# A helical minibinder for a ribosomal eL8/eL30 family protein

The surface covered by the binder was mostly helical, with nonpolar side chains in the middle and charged ones around the rim. It belonged to a ribosomal protein eL8/eL30/eS12/Gadd45 domain-containing protein from a Clostridiales bacterium. Nothing here was measured: the structures came from a prediction model, and the effects on binding are its presumably reasonable guesses.

Target sequence: MEKQTENSRLLLTLGLAARAGALIYGTDMVCAALRRAKGAPLLVIEASDTSANTRKKLTDKCRHYKVRHIVVPHSMAALGRALGKGALAAVGIVDREFCRAVEKQLDGWRDSDEG

Starting binder, 94 residues: SAIRSIINALELMIEVLEELLKSIEDGDGDDDEYIKDIIELMEELMEIFERRLKKLAKSGSVSDSDKKERKIAEKLLERIRKLIKEIKKARKKQ

Predicted structure:
Amino acid sequence: MEKQTENSRLLLTLGLAARAGALIYGTDMVCAALRRAKGAPLLVIEASDTSANTRKKLTDKCRHYKVRHIVVPHSMAALGRALGKGALAAVGIVDREFCRAVEKQLDGWRDSDEG
Amino acid sequence: SAIRSIINALELMIEVLEELLKSIEDGDGDDDEYIKDIIELMEELMEIFERRLKKLAKSGSVSDSDKKERKIAEKLLERIRKLIKEIKKARKKQ
């Protein structure tokens, strides 16, 4: 897929966010954090190869709390590697500036498909 | 610490930029749009980290250790600025 370069930018951005302490890691922690009045995830990123149960749980929770949820074309192994973790199904971005940086990457990726 | 987290991120940014500059100088045919995207990301992140360092300096929780780490972070930011300039210069020679 000709999106390889843009996909690498996404993983780099998430890795930098991780280093800056801007992420919550893992399905259970993300779902719990969605309930917070302060410090809740602003954006949820999910790997491509998660189970149907994980996908449904995150989809339902993010829809309920009206938080944007995006499934990215990276495996749990790739997402975990980029973040210095083992295999990882999901992360939540709790930082507004990093959330915008990630969304800008995703919007640019989608815009290039239009173009 | 919050400043140490910023330092860790800046060190990764430098590693990425140094690898990118080396690739350009070696003539590996990097995608020009990819280079542009990385530069834009790095410039955006520098602005974020600069604002955060200024905010931490004003918080009233500035210890001597925090002052030393902030100076390290500022030096890393300056190195990143120089790397970005070198990459832009190297692109034009391509």

The binder's first helix lay over target Leu12, Leu16, Arg19 and Ala20. Its second ran from target Thr5 and Arg9, across Leu16 and Phe98, to the acidic pair Asp95 and Glu97. Each step mutated the best design so far, the incumbent, and was compared with it.

## Step 1: N8S/Y34E

Binder Asn8, in the first helix, made a backbone hydrogen bond with target Arg19, while Tyr34, in the second, rested on target Thr5. Replacing both was predicted to strengthen binding, and the pair was carried forward. Ser8 kept the hydrogen bond and also packed against Arg19, and Glu34 formed a salt bridge with target Arg9. The new charge pair was a plausible source of the gain, although the serine may have contributed.

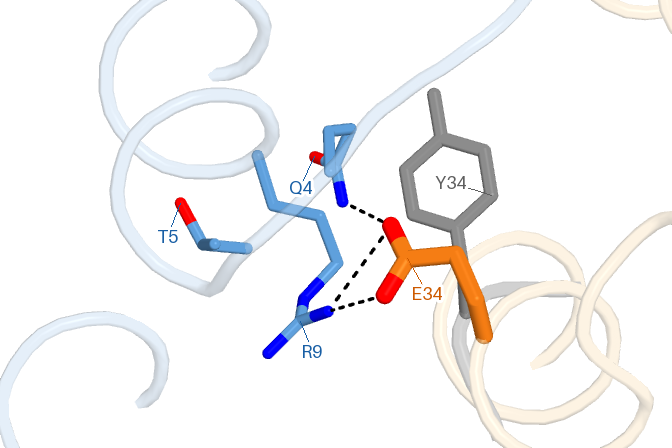
Y34E beside target Gln4, Thr5 and Arg9, with the old side chain gray, the new one orange and target residues blue, as in all close-ups. The close-ups each come from a single predicted structure, whose polar contacts are dashed; some don't hold up in repeat predictions, and the text doesn't count them.

## Step 2: S8Q/E34Q/I48R

These mutations altered both newly installed residues, along with binder Ile48, which lay against target Glu97. The result was a large predicted weakening of binding, and the model could no longer place the binder reliably. Glutamine at 34 lacked the charge for a salt bridge, and the other two side chains had grown, but their effects could not be separated.

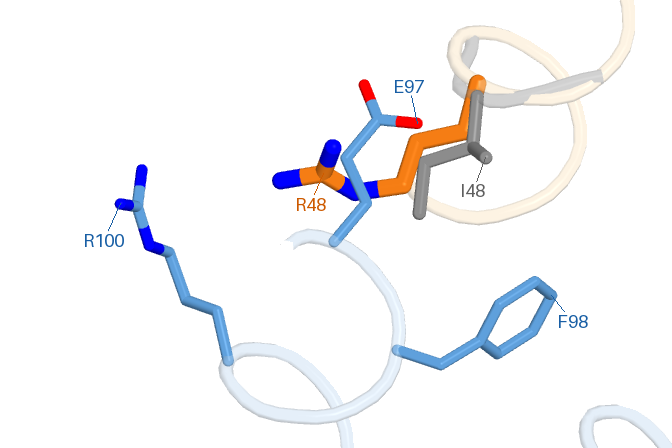
I48R near target Glu97, Phe98 and Arg100, with the variant superimposed on the earlier design's pose.

## Step 3: L41F

Binder Leu41, midway along the second helix, only grazed target Arg9, Leu12, Thr13 and Gln105 in the incumbent. Phenylalanine there was predicted to weaken binding severely. No trustworthy pose emerged, so I could only infer that the loose contacts left too little room for a rigid ring.

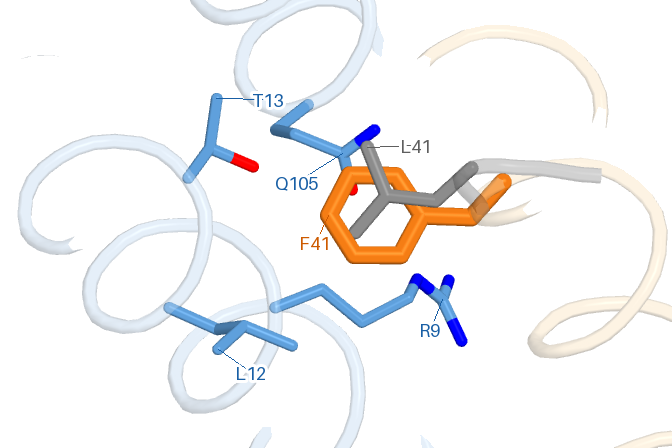
L41F among target Arg9, Leu12, Thr13 and Gln105.

## Step 4: E34D/L41F

The same phenylalanine was combined with a shorter acid in place of binder Glu34, the partner of target Arg9. Again, predicted binding was far weaker. Phe41 did pack against target Arg9, Leu12, Thr13 and Gln105, but Asp34 hardly reached Arg9. Binder Ile38 also lost Arg9, and binder Leu45 lost target Phe98, suggesting that the ring fitted at its neighbours' expense.

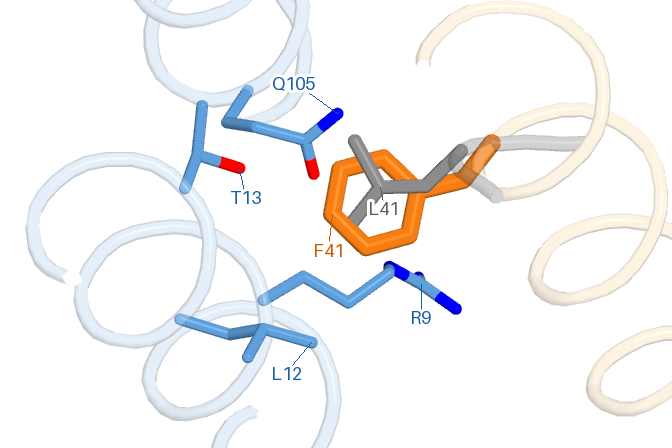
L41F with target Arg9, Leu12, Thr13 and Gln105 around it.

## Step 5: L41Q

Binder Leu41, with its light contacts around target Arg9 and Thr13, next became a polar amide. This was predicted to weaken binding. Gln41 packed on Arg9 and hydrogen-bonded to its backbone and to Thr13. Elsewhere, however, binder Ser8 lost its hydrogen bond to target Arg19, Leu45 left target Phe98, and Phe49 left target Ala20. The local bonds apparently did not repay the poorer fit overall.

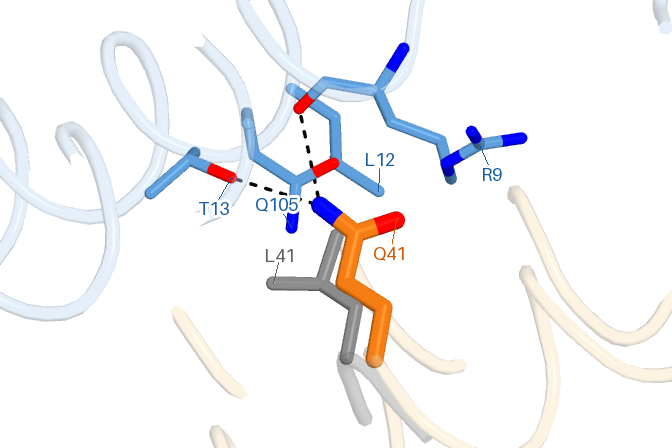
L41Q facing target Arg9, Leu12, Thr13 and Gln105.

## Step 6: S5N/R52N

Binder Ser5 sat against target Ala20, while Arg52, late in the second helix, formed salt bridges with target Asp95 and Glu97 and leaned on Phe98. With asparagine at both positions, the model predicted weaker binding. Asn5 still touched Ala20, but Asn52 only brushed Glu97 and Phe98. Losing a long cation beside the acidic pair was the likelier cause.

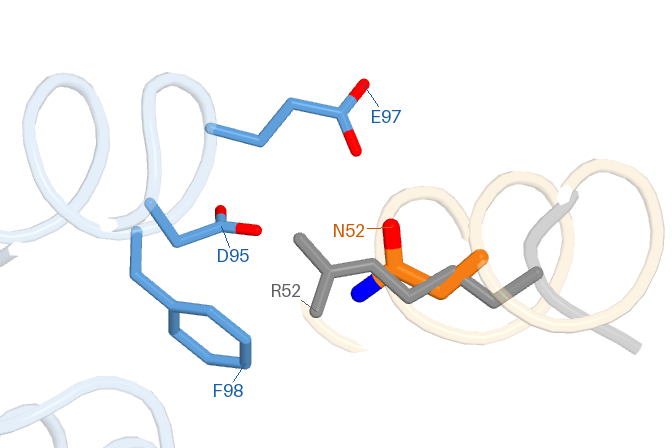
R52N opposite target Asp95, Glu97 and Phe98.

## Step 7: F49M

Binder Phe49 spanned target Ala20 and Phe98. Swapping it for methionine weakened predicted binding. Met49 retained only Phe98, and binder Arg52 lost its salt bridge to target Glu97, although binder Leu41 and Met42 gained packing on target Arg9 and Leu12, respectively. Perhaps the flexible side chain held this end of the helix less firmly.

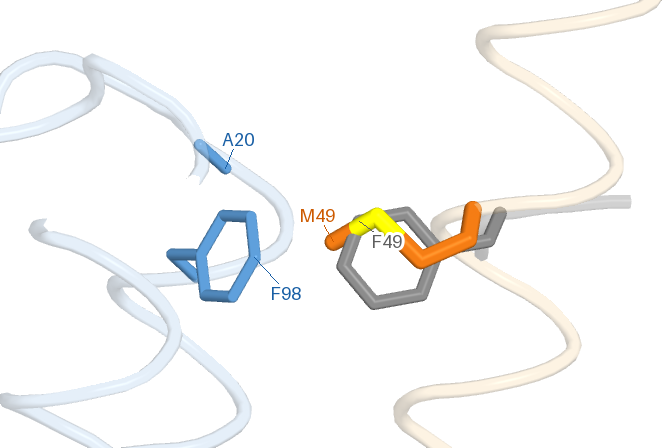
F49M next to target Ala20 and Phe98.

## Step 8: S5N/R70L

Binder Ser5, on target Ala20, again became asparagine, now alongside a mutation of Arg70, a third-helix residue with no persistent target contact. The pair was predicted to strengthen binding and became the incumbent. Asn5 packed on Ala20 as serine had, and Leu70 made no lasting contact either, so the contacts offered no explanation.

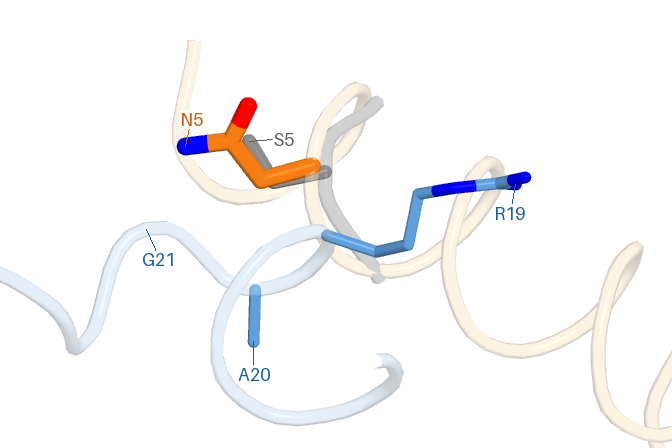
S5N near target Arg19, Ala20 and Gly21.

## Step 9: L45Q/F49H

Binder Leu45 packed against target Leu16 and Phe98, and Phe49, a turn further on, against Ala20 and Phe98. Making both more polar was predicted to weaken binding drastically. The model found no dependable pose. Burying polar groups against this greasy patch probably cost hydration without supplying hydrogen-bond partners, though neither mutation was tested alone.

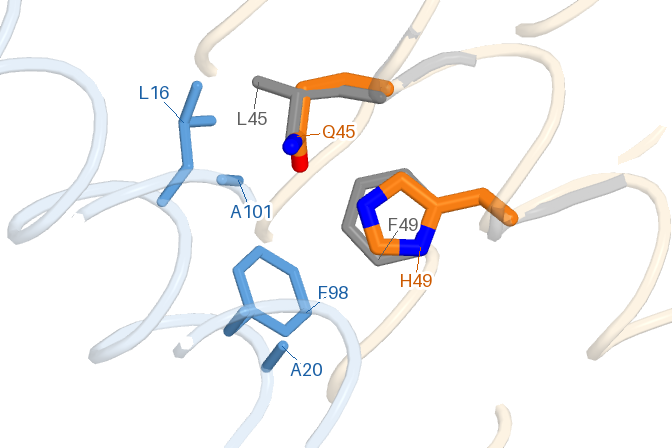
L45Q/F49H near target Leu16, Ala20, Phe98 and Ala101, with the variant superimposed on the earlier design's pose.

## Step 10: M42L

Binder Met42, in the second helix, made only glancing contact with target Leu12. Leucine strengthened predicted binding and was kept. It lightly touched both target Leu12 and Leu16, a small change in contacts. Having fewer conformations to give up, it may have settled more cheaply at the edge of the nonpolar patch.

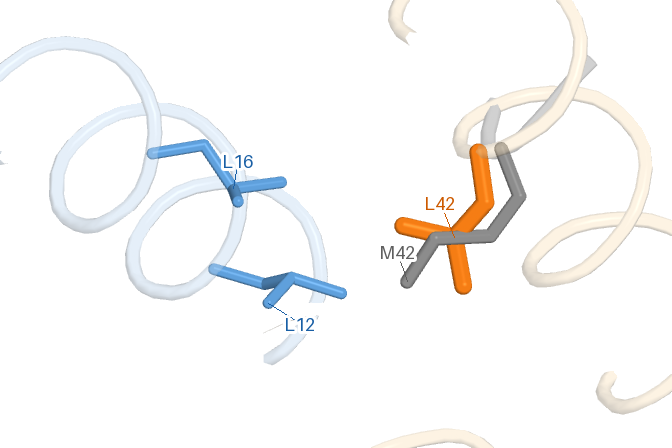
M42L beside target Leu12 and Leu16.

## Step 11: E34D/L41E

In this incumbent, binder Glu34 paired with target Arg9, and Leu41 packed on target Arg9 and Leu12. With aspartate and glutamate in their places, binding was predicted to be much weaker. Asp34 kept the salt bridge and touched target Thr5, and binder Leu42 gained packing on target Leu12. Glu41 gave up the leucine's contacts, instead hydrogen-bonding to target Thr13 and Gln105 and resting on the latter. I suspected the cost of partly burying a carboxylate, without being able to clear Asp34.

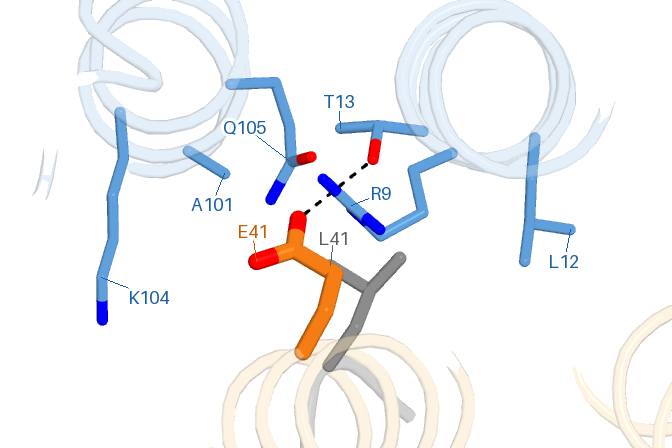
L41E amid target Arg9, Leu12, Thr13, Ala101, Lys104 and Gln105.

## Step 12: D37K

Binder Asp37, in the second helix, packed against target Arg9 and formed a salt bridge with it. Reversing the charge left predicted binding essentially unchanged, and the incumbent stayed. Lys37 still packed on Arg9, despite bringing like charges together. The original bridge was apparently dispensable, perhaps because binder Glu34 already served that arginine.

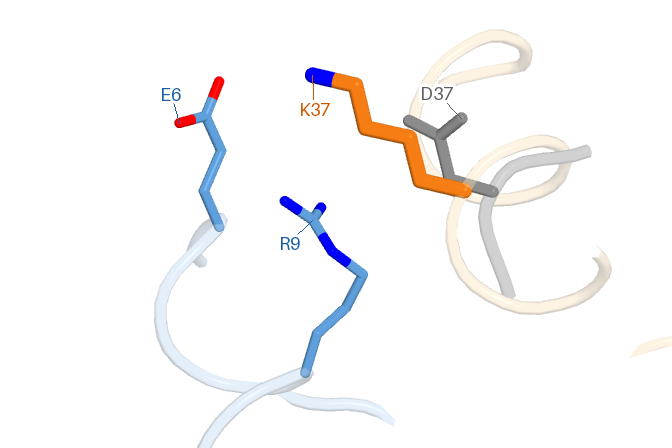
D37K near target Glu6 and Arg9.

## Step 13: L41I/R51L

Binder Leu41 lay on target Arg9 and Leu12, and Arg51 formed a salt bridge with target Glu97. This double mutation was predicted to weaken binding. Ile41 kept Arg9 but traded Leu12 for Gln105, Leu51 had no stable contact, and binder Glu34 lost its bridge to Arg9. The missing charge pairs, the branching of isoleucine close to the backbone, or both could have been responsible.

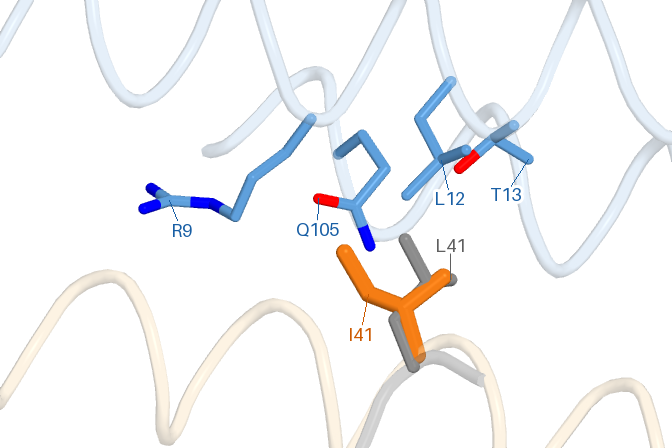
L41I with target Arg9, Leu12, Thr13 and Gln105.

## Step 14: I48R

Binder Ile48, resting on target Glu97, was now changed to arginine on its own. Predicted binding weakened sharply, and the binder's placement became uncertain. A cation might have seemed suited to the nearby acids, but the position probably needed compact nonpolar packing. Binder Arg51 and Arg52 also already supplied positive charge there.

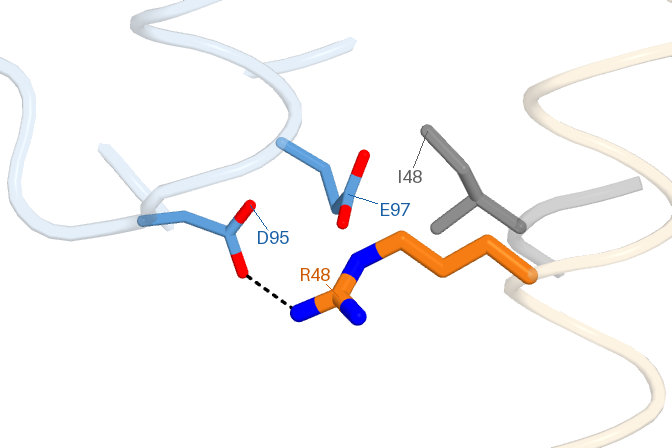
I48R near target Asp95 and Glu97.

## Step 15: M13I/I48R

The arginine substitution at binder Ile48, on target Glu97, was paired with a mutation of first-helix Met13, which packed on target Leu16. Once more the model predicted far weaker binding and gave no reliable pose. Because I48R alone had done the same, little could be learned about Ile13 except that it provided no rescue.

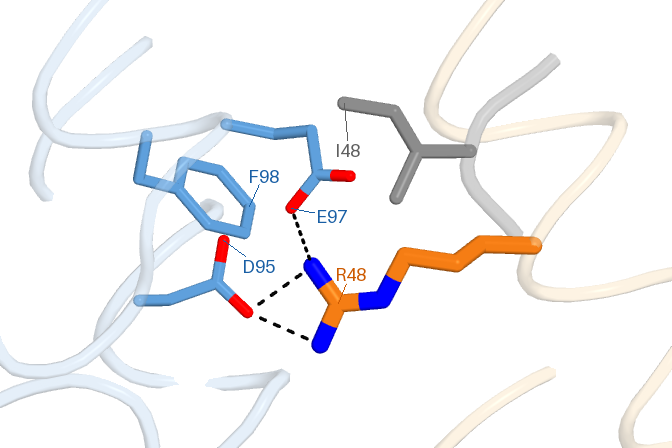
I48R alongside target Asp95, Glu97 and Phe98.

## Step 16: D37K/F49L/R52K

Binder Asp37 paired with target Arg9, Phe49 touched target Ala20 and Phe98, and Arg52 bridged to target Asp95 and Glu97. Together, these mutations were predicted to strengthen binding, and all were carried forward.

Lys37 packed beside the like-charged Arg9, Leu49 kept only Phe98, and Lys52 preserved the salt bridges while packing on Phe98. Binder Ala9 now reached target Ala20, Leu45 gained target Thr13, and Leu41 shifted from target Leu12 to Gln105. The helices may have settled into a better fit. D37K had been neutral alone, which pointed toward the other two mutations without distinguishing them.

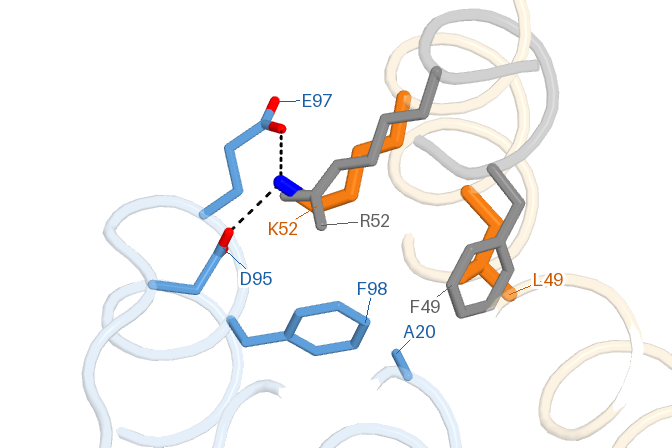
R52K and F49L opposite target Ala20, Asp95, Glu97 and Phe98.

## Step 17: E44Y/I48L

Binder Glu44 formed a salt bridge with target Lys104, and Ile48 now lay against both target Glu97 and Phe98. The mutations made no appreciable difference to predicted binding and were not adopted. Tyr44 packed on target Ala101 and Lys104, while Leu48 reproduced the isoleucine's contacts. Aromatic packing may have compensated for the lost bridge.

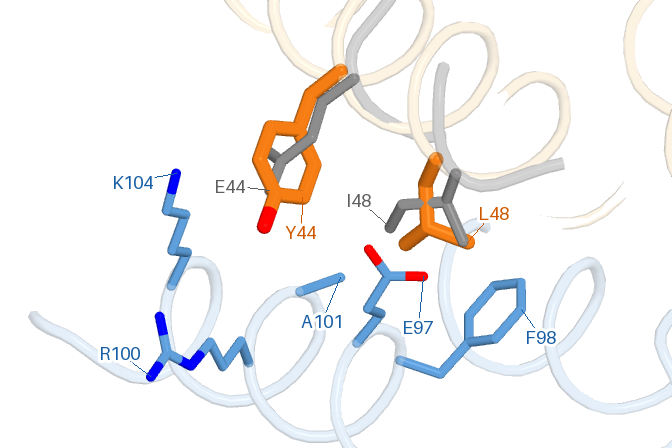
E44Y/I48L against target Glu97, Phe98, Arg100, Ala101 and Lys104.

## Step 18: L41M

Binder Leu41, by now packed against target Arg9 and Gln105, became methionine. Binding was predicted to stay about the same, so leucine remained. Met41 kept those contacts and added target Leu12. Being nonpolar and pliable, it could presumably adapt to the space leucine occupied.

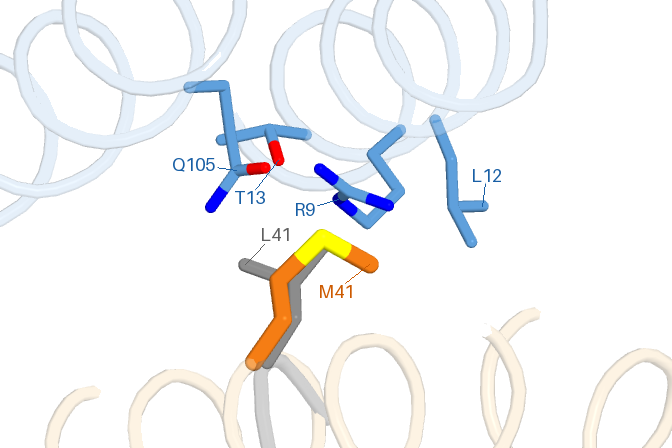
L41M beside target Arg9, Leu12, Thr13 and Gln105.

## The final design and the target's preferences

The best design came from step 16 and carried S5N/N8S/Y34E/D37K/M42L/F49L/R52K/R70L. Its interface was modelled with confidence, and it was predicted to bind far more strongly than the starting design.

Final binder: SAIRNIISALELMIEVLEELLKSIEDGDGDDDEEIKKIIELLEELMEILERKLKKLAKSGSVSDSDKKELKIAEKLLERIRKLIKEIKKARKKQ

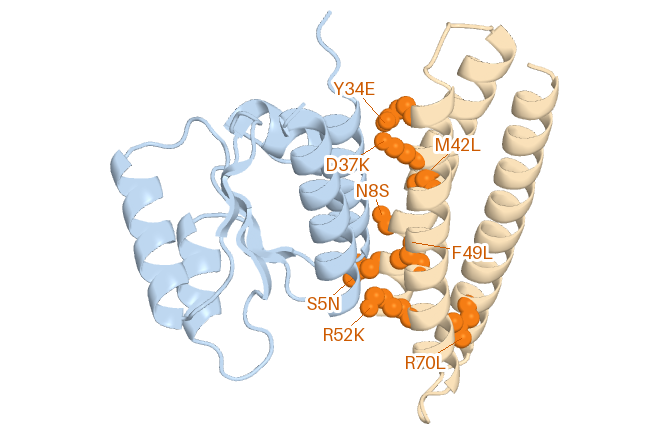
The whole final complex, with the target pale blue, the binder pale orange and side chains that differ from the start as orange spheres.

The predictions favored a nonpolar centre over target Leu12, Leu16 and Phe98. Binder Leu12, Met13 and Val16 covered it from the first helix, though their individual roles went untested, and Leu42, Leu45, Ile48 and Leu49 did so from the second. Leucine was preferred to methionine at 42, leucine or phenylalanine served at 49, and isoleucine or leucine at 48. Position 41 was demanding, with only methionine matching leucine.

Around the rim, the favored designs had glutamate at binder position 34 for target Arg9, and long cations at 51 and 52 for target Glu97 and Asp95. Small Ser8 and Ala9 fitted against target Arg19 and Ala20. Binder position 37 accepted either charge, and 44 tolerated tyrosine when paired with I48L.

The predictions argued against phenylalanine or polar side chains at binder position 41, arginine at 48, methionine at 49, and polar residues at 45 and 49 together. In that central stretch they favored well-fitting aliphatic side chains, even over replacements that made new hydrogen bonds.